# Fitting a minibinder to a Micromonospora glyoxalase

This site on a glyoxalase from Micromonospora poses a problem of mixed chemistry. Its strands expose aromatic rings and leucines next to charged side chains, and the surrounding loops carry glutamates and glycines. A helical binder has to cover the nonpolar surface while leaving those charges and backbone groups with a partner or with access to water.

Target sequence: MTSTPVTWFEIGTDRPDEAQGFYAELFGWTFTEEGTAEGGSYRTTTAGEPTGIGGGIRALAEGAPGYAILYAEVADVAQACGRAEAAGGTVLTPPRTTPGGLTLALLRDPVGTHLGLFSSGATA

Starting binder, 65 residues: RTREELLEEARRLAEKYPDLRNYYLDAAALSEEYERGDLPYFSASDVNRIIIMFLGIMYREARQQ

Here is the predicted structure of the unmutated complex.
Amino acid sequence: MTSTPVTWFEIGTDRPDEAQGFYAELFGWTFTEEGTAEGGSYRTTTAGEPTGIGGGIRALAEGAPGYAILYAEVADVAQACGRAEAAGGTVLTPPRTTPGGLTLALLRDPVGTHLGLFSSGATA
Amino acid sequence: RTREELLEEARRLAEKYPDLRNYYLDAAALSEEYERGDLPYFSASDVNRIIIMFLGIMYREARQQ
Repeated sequence: MTSTPVTWFEIGTDRPDEAQGFYAELFGWTFTEEGTAEGGSYRTTTAGEPTGIGGGIRALAEGAPGYAILYAEVADVAQACGRAEAAGGTVLTPPRTTPGGLTLALLRDPVGTHLGLFSSGATA
Repeated sequence: RTREELLEEARRLAEKYPDLRNYYLDAAALSEEYERGDLPYFSASDVNRIIIMFLGIMYREARQQ
């Protein structure tokens, strides 16, 4: 029996510089700016390498409510969504599969917390 | 970094660590699908963040080998 890994986190905020400063001060995280193109500011950190997972800070529009979300990689997103509903969760964004087979979904757990899911479409 | 630079780095990691090739293949396919207009519900930001996530996962997995 294999546990499902959490592989990424994302912090969304309309004040990304302040958020980055907070985590840098509190935890010593260092950040890499990945881009400011049409997609807005996104900066990443290794959050406790070598053993921790990595994550990013996503810049949101002014006034948008902040969030922190985990991403779990699963073998079958649709199956995981079905199991999540059976366990009292809600599928917020139904499984969407790209032409290349990558599948993503967004869940809310029974107590209101959001979780992202994805599965690879590629075969190594 | 640009999307192309991110993908090139992922490609190099996939060559060095074949067990991680699926993340590179997913990222490359996603980028190509976006450029073709095959992802109407994904913004450029969505695509870029997913590619960045895959690259970050690859870095972590590579360090554990």

Every structure and every effect on binding described here comes from computation rather than measurement. Each step mutates the working design, meaning the best one so far, and is compared with it.

## Helix 3 and the loop before it

Step 1 changes binder arginine 60 to tyrosine. From helix 3, the arginine hydrogen-bonds to the backbone of target Thr51 and Gly52 and lies against Gly52 and Ile53. Computed binding goes down sharply, and the starting sequence remains the working design. The variant has no reliable placement on the target. A tyrosine hydroxyl is probably a poor substitute for the flexible, donor-rich arginine at this loop.

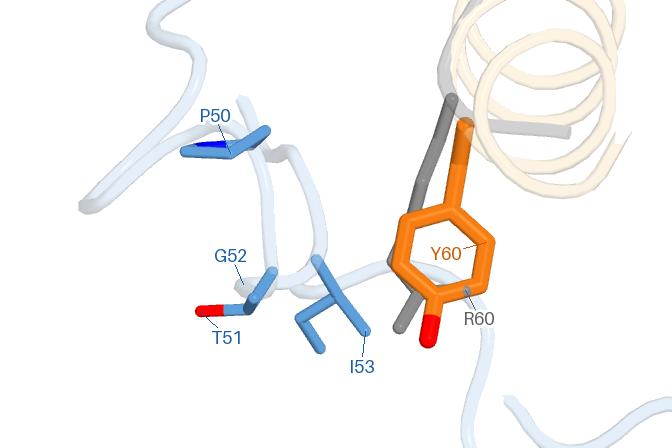
Arginine 60 to tyrosine, overlaid on the earlier pose, with the old side chain gray, the new one orange and target Pro50, Thr51, Gly52 and Ile53 blue. Each close-up shows one of several predicted models, with close polar atoms joined by dashes; the text follows the consensus of the predictions, so the two can differ.

Step 2 combines tyrosine 41 to glutamine with isoleucine 52 to tyrosine. Binder Tyr41, in the loop, rests on target Arg96, while Ile52 in helix 3 meets target Glu34 and Tyr42. The pair sends computed binding far down and is dropped. No dependable complex emerges. A ring may crowd the space that isoleucine fills, but the mutations cannot be judged separately.

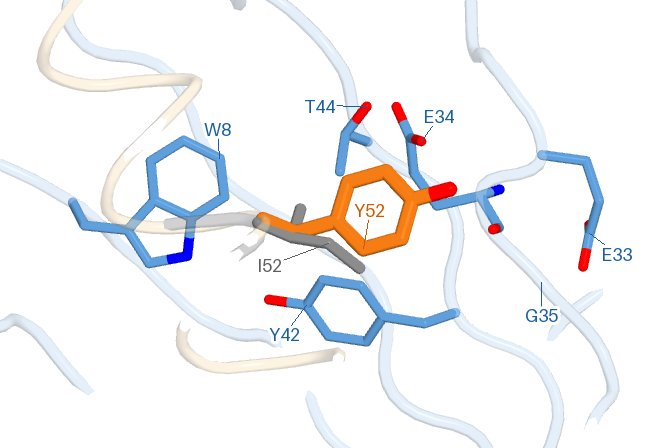
Isoleucine 52 to tyrosine, overlaid on the earlier pose near target Trp8, Glu34 and Tyr42.

## Helices 2 and 3 and the amino terminus

In step 3, the mutations are glutamate 33 to aspartate and phenylalanine 54 to tyrosine. Binder Glu33, in helix 2, touches target Pro99 and hydrogen-bonds to the Gly100 backbone. Binder Phe54, in helix 3, covers target Leu102 and Phe118. Computed binding goes down steeply, leaving the pose uncertain. Either a shorter reach at 33 or a hydroxyl among nonpolar groups could contribute.

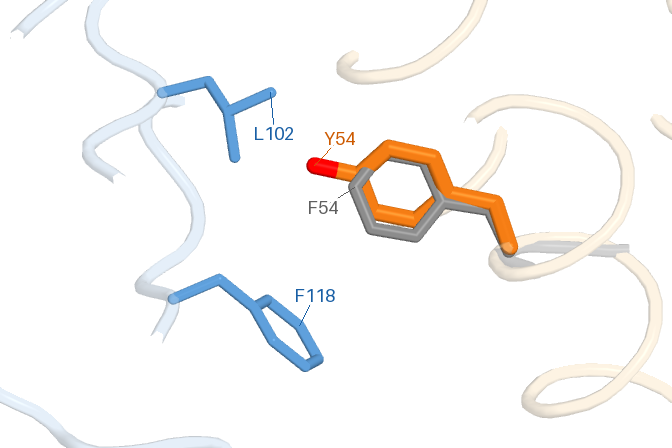
Phenylalanine 54 to tyrosine, overlaid on the earlier pose beside target Leu102 and Phe118.

Step 4 changes arginine 1 to methionine at the binder's amino terminus, where the arginine forms a salt bridge with target Glu34. Computed binding goes down by a wide margin. New contacts cannot be assigned, but neutral methionine cannot keep the bridge, which suggests that this charge pair matters.

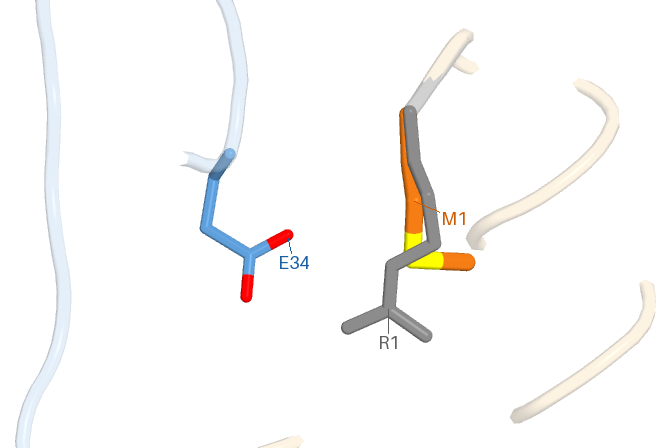
Arginine 1 to methionine, overlaid on the earlier pose beside target Glu34.

Step 5 pairs arginine 21 to valine with arginine 49 to glutamine. Binder Arg21, in helix 2, only grazes target Ala124. Binder Arg49, in helix 3, forms a salt bridge with target Glu10 and presses against Tyr42 and the similarly charged Arg58. Computed binding goes far down. With no trustworthy pose, the contacts do not show which mutation is responsible.

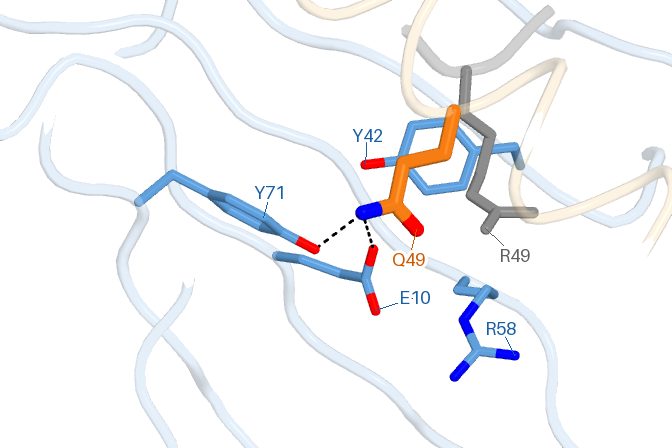
Arginine 49 to glutamine, with target Glu10, Tyr42, Arg58 and Tyr71.

Step 6 makes asparagine 22 to leucine and phenylalanine 54 to leucine. Binder Asn22, in helix 2, sits against target Ala122, and Phe54 against target Leu102 and Phe118. Computed binding goes down heavily, with no settled docking position. The cause could be lost polarity at 22, lost bulk at 54, or both.

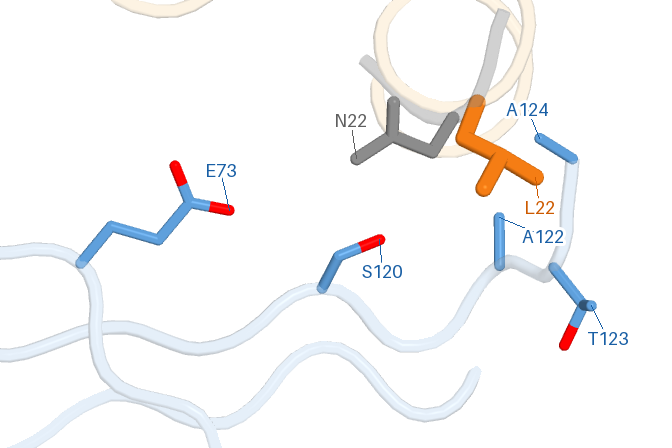
Asparagine 22 to leucine, overlaid on the earlier pose near target Glu73, Ser120 and Ala122.

Both mutations in step 7 lie in helix 2: leucine 25 to phenylalanine and glutamate 33 to tyrosine. The leucine contacts target Ala122, and the glutamate contacts target Pro99 and Gly100. Together they take computed binding far down. The complex is unresolved, so crowding of the target's loops by the new rings is only a possibility.

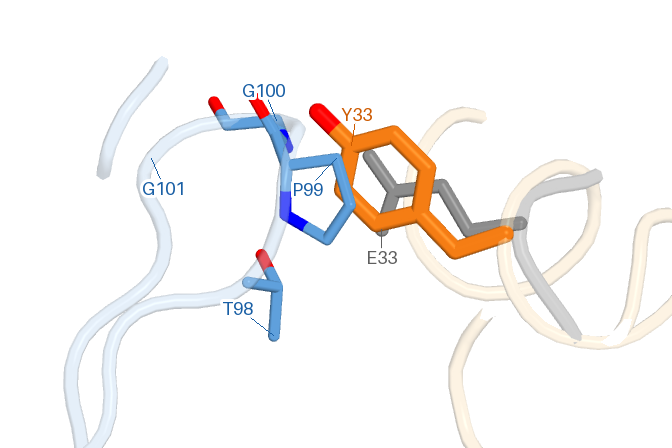
Glutamate 33 to tyrosine, overlaid on the earlier pose beside target Thr98, Pro99 and Gly100.

Step 8 tries arginine 1 to histidine with asparagine 22 to threonine. The original residues meet target Glu34 and Ala122, respectively. Computed binding goes down sharply, and no credible pose remains. Histidine is short and mostly neutral, so a lost salt bridge would fit the methionine result, though threonine may also contribute.

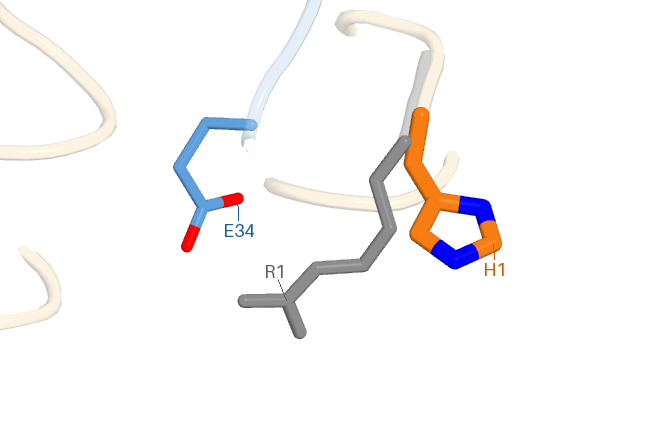
Arginine 1 to histidine, overlaid on the earlier pose beside target Glu34.

## Around target Tyr42, Arg58 and the acidic loop

Step 9 joins glutamate 33 to asparagine with arginine 49 to tyrosine. Binder Glu33 meets target Pro99 and Gly100, while Arg49 lies among target Glu10, Tyr42 and Arg58. Computed binding goes far down, without a clear binding geometry. Tyrosine removes the like charge but may be too bulky, and the effect of the asparagine is unknown.

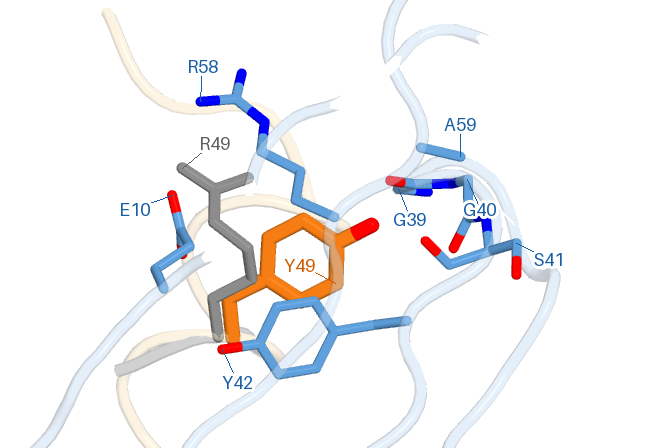
Arginine 49 to tyrosine, overlaid on the earlier pose among target Glu10, Tyr42 and Arg58.

Step 10 tests arginine 21 to methionine and arginine 49 to tryptophan. The first arginine brushes target Ala124, and the second pairs with target Glu10 beside Tyr42 and Arg58. Again computed binding goes down steeply, so the starting sequence is still the working design. No firm contacts are available, but the large indole may not fit.

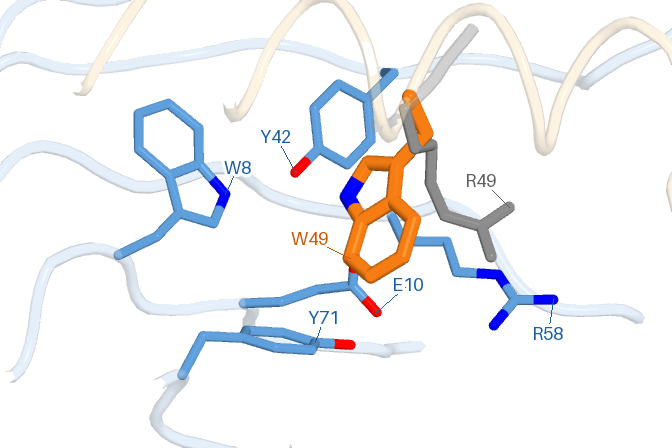
Arginine 49 to tryptophan, overlaid on the earlier pose among target Trp8, Glu10, Tyr42 and Arg58.

Step 11 changes only arginine 49 to alanine, replacing the side chain that bridges to target Glu10 and lies against Tyr42 and Arg58. Computed binding goes up, and this becomes the working design.

Ala49 still touches target Tyr42 and Arg58, and the binder shifts. Its Arg1 gains packing against target Glu34 and a backbone-to-backbone hydrogen bond with Gly35, and its Arg3 gains a salt bridge with target Glu38. Meanwhile, binder Asn22 and Tyr23 let go of target Ala122 and Glu73, respectively. Relief from both repulsion and crowding probably outweighs the lost Glu10 bridge. That would fit the results with glutamine, tyrosine and tryptophan, which are neutral but larger, although each came with another mutation.

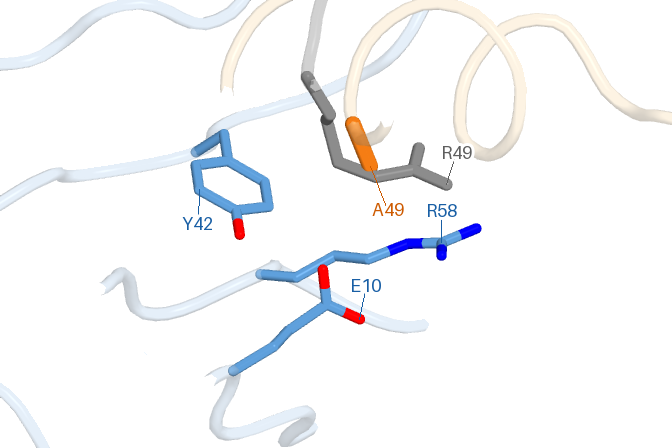
Arginine 49 to alanine, with target Glu10, Tyr42 and Arg58.

Next door in helix 3, step 12 changes asparagine 48 to lysine. The asparagine hydrogen-bonds to target Thr36. Computed binding goes down, so Asn48 stays. Lysine bonds to the backbone of target Glu38 instead, while binder Arg1 and Asp26 lose their hydrogen bonds to the backbone of target Gly35 and Gly101, respectively. Although a positive charge looks suited to this acidic loop, the short amide seems to fit its geometry better.

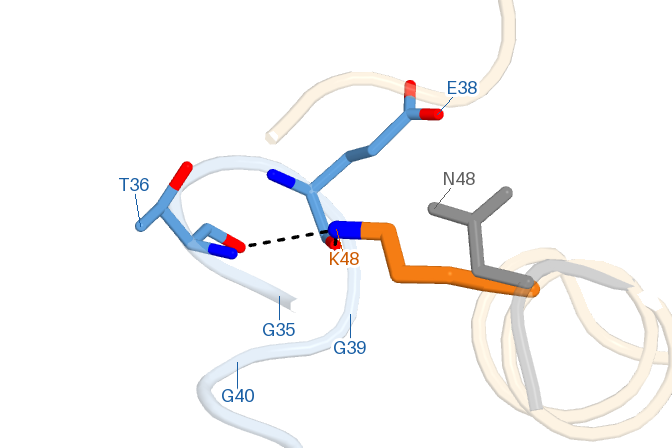
Asparagine 48 to lysine, with target Gly35, Thr36 and Glu38.

Step 13 changes tyrosine 34 to alanine in helix 2, where the ring makes only glancing contact with target Glu38. Computed binding goes far down, and the tyrosine is retained. The variant cannot be placed reliably, and so slight a contact does not explain the loss. The ring may help support the binder's own fold.

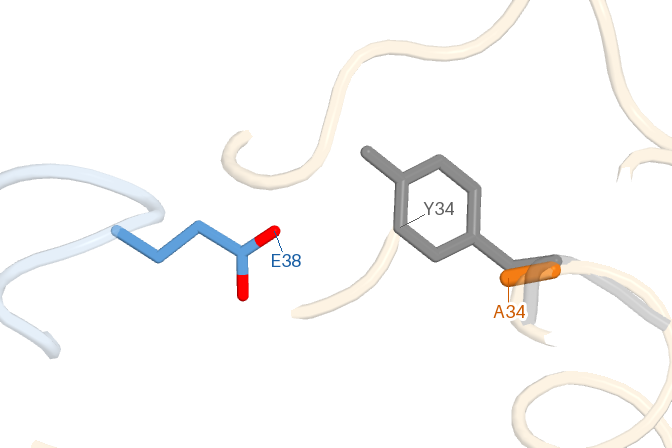
Tyrosine 34 to alanine, overlaid on the earlier pose near target Glu38.

## The nonpolar strand surface and its rim

Step 14 combines aspartate 38 to leucine with phenylalanine 54 to leucine. Binder Asp38, in the loop, has no consistent target partner, and Phe54 now rests on target Leu102 and Leu104. Computed binding goes up, and both mutations are carried forward.

The new contacts are light: Leu38 brushes target Pro99, and Leu54 grazes target Phe118. Binder Asn22 gains a hydrogen bond to target Ser120, and Tyr23 recovers its hydrogen bond and packing with target Glu73. Binder Asp26 loses its contacts with target Thr98 and Gly100. The benefit may come from how helix 2 settles, but neither mutation can take sole credit. Leu54 also appears in step 6, so its effect should be read in the context of the surrounding sequence.

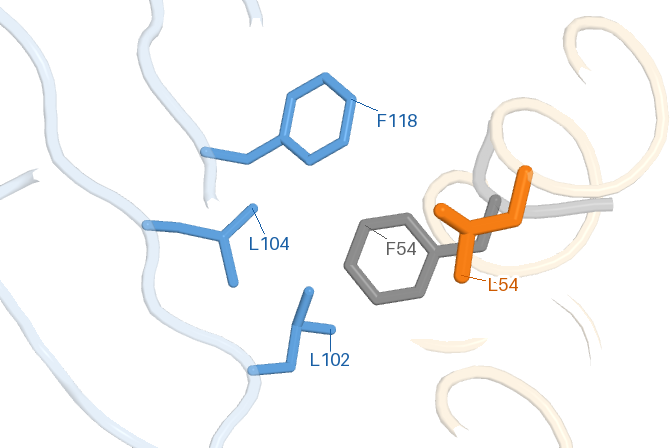
Phenylalanine 54 to leucine, with target Leu102, Leu104 and Phe118.

Step 15 makes asparagine 22 to histidine and tyrosine 59 to arginine. Binder Asn22 hydrogen-bonds to target Ser120, while Tyr59 in helix 3 makes no lasting target contact. With this pair computed binding goes up, and both enter the working design. His22 keeps the Ser120 bond and adds packing against target Ala122, and Arg59 forms a salt bridge with target Glu34. Either the broader polar side chain or the new charge pair could account for the gain.

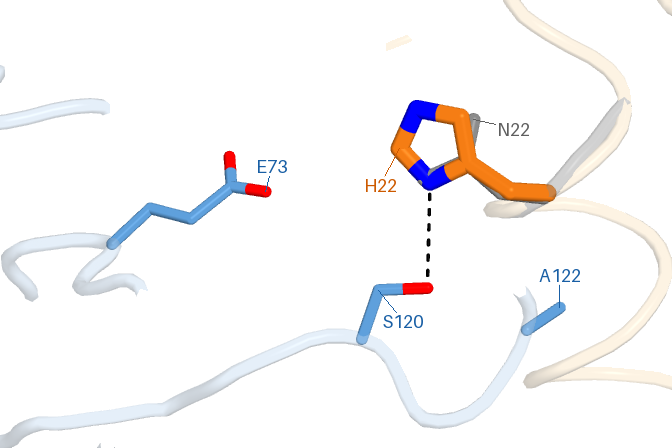
Asparagine 22 to histidine, with target Glu73, Ser120 and Ala122.

Step 16 pairs aspartate 19 to asparagine with tyrosine 41 to glutamate. Binder Asp19, in helix 2, has no regular target contact, and Tyr41 leans on target Arg96. Computed binding holds about level, so neither is kept. Asn19 remains unengaged, and Glu41 lies against Arg96 with no modelled salt bridge. This contact apparently does not require a ring.

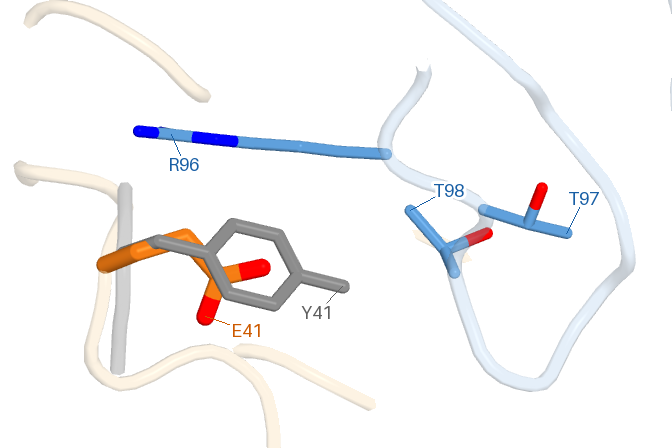
Tyrosine 41 to glutamate, with target Arg96, Thr97 and Thr98.

Step 17 tests alanine 49 to tryptophan and methionine 53 to tryptophan, both in helix 3. The alanine touches target Tyr42 and Arg58, and the methionine lies among target Trp8, Tyr71 and Phe118. Computed binding goes down sharply, and the pair is discarded. No convincing complex forms. Rigid indoles probably overfill this face, in line with step 10, though their separate effects are unknown.

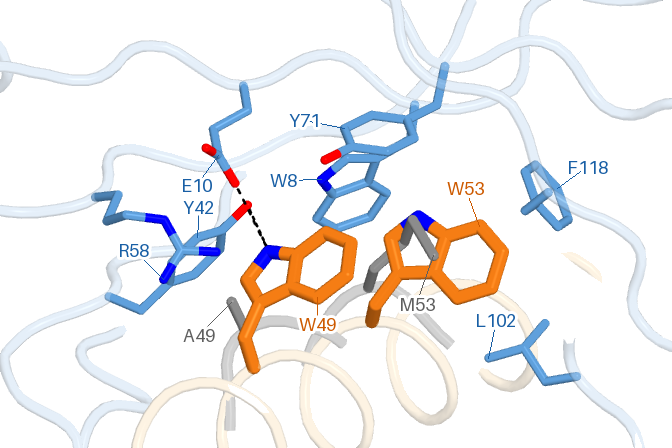
Alanine 49 to tryptophan and methionine 53 to tryptophan, with target Trp8, Tyr42, Arg58, Tyr71 and Phe118.

Step 18 changes leucine 30 to valine in helix 2, where the leucine meets target Leu102. Computed binding is essentially unchanged, and Leu30 stays. Valine still reaches Leu102, while binder Tyr34 gains a hydrogen bond to target Glu38 and binder Asn48 settles against target Gly39. Either aliphatic side chain seems adequate.

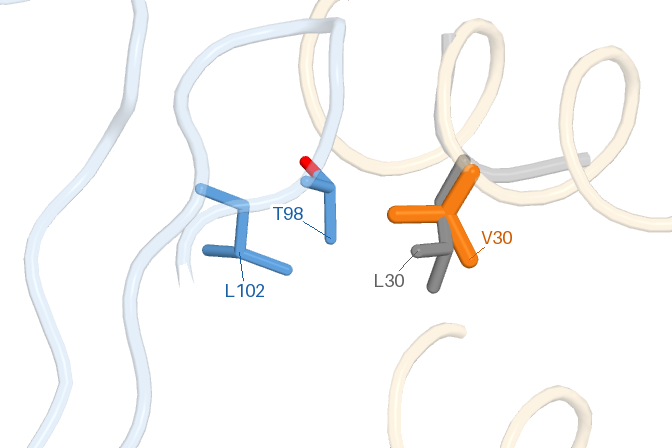
Leucine 30 to valine, with target Thr98 and Leu102.

## The whole interface

The best design overall comes from step 15 and carries His22, Leu38, Ala49, Leu54 and Arg59. Its computed binding is far above that of the start, and its interface is predicted with confidence.

Final sequence: RTREELLEEARRLAEKYPDLRHYYLDAAALSEEYERGLLPYFSASDVNAIIIMLLGIMRREARQQ

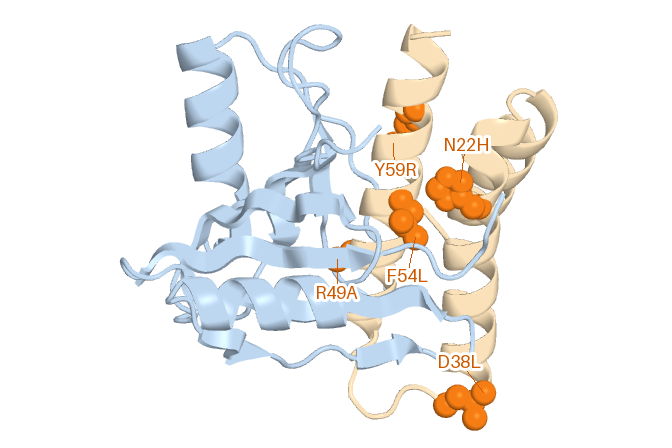
The final complex, with the target pale blue, the binder pale orange and side chains that differ from the start shown as orange spheres.

The predictions favor a compact, nonpolar helix 3 face over the target's strands. Binder Ala49 fits against target Tyr42 and Arg58, Ile50 against Leu104, Ile52 against Tyr42, Met53 among Trp8, Tyr71 and Phe118, and Ile57 against Thr7 and Phe118. From helix 2, leucine or valine at 30 covers target Leu102.

At the rim, they favor matched charges and hydrogen bonds. Binder Arg1 and Arg59 pair with target Glu34, Arg3 with Glu38, Arg63 with Glu49, and Asp46 with Arg58. Binder Arg60 and Glu33 bond to the backbone of target loops, and Asn48 to target Thr36. Binder His22 and Asp26 engage target Ser120, while Tyr23 meets target Glu73.

Single mutations support keeping binder Arg1, Tyr34, Asn48 and Arg60, whereas many other preferences rest on modelled contacts or paired changes. The predictions argue against large rings crowded into the middle of helix 3, and most clearly favor a small, neutral side chain at 49 over a long, positive one beside target Arg58.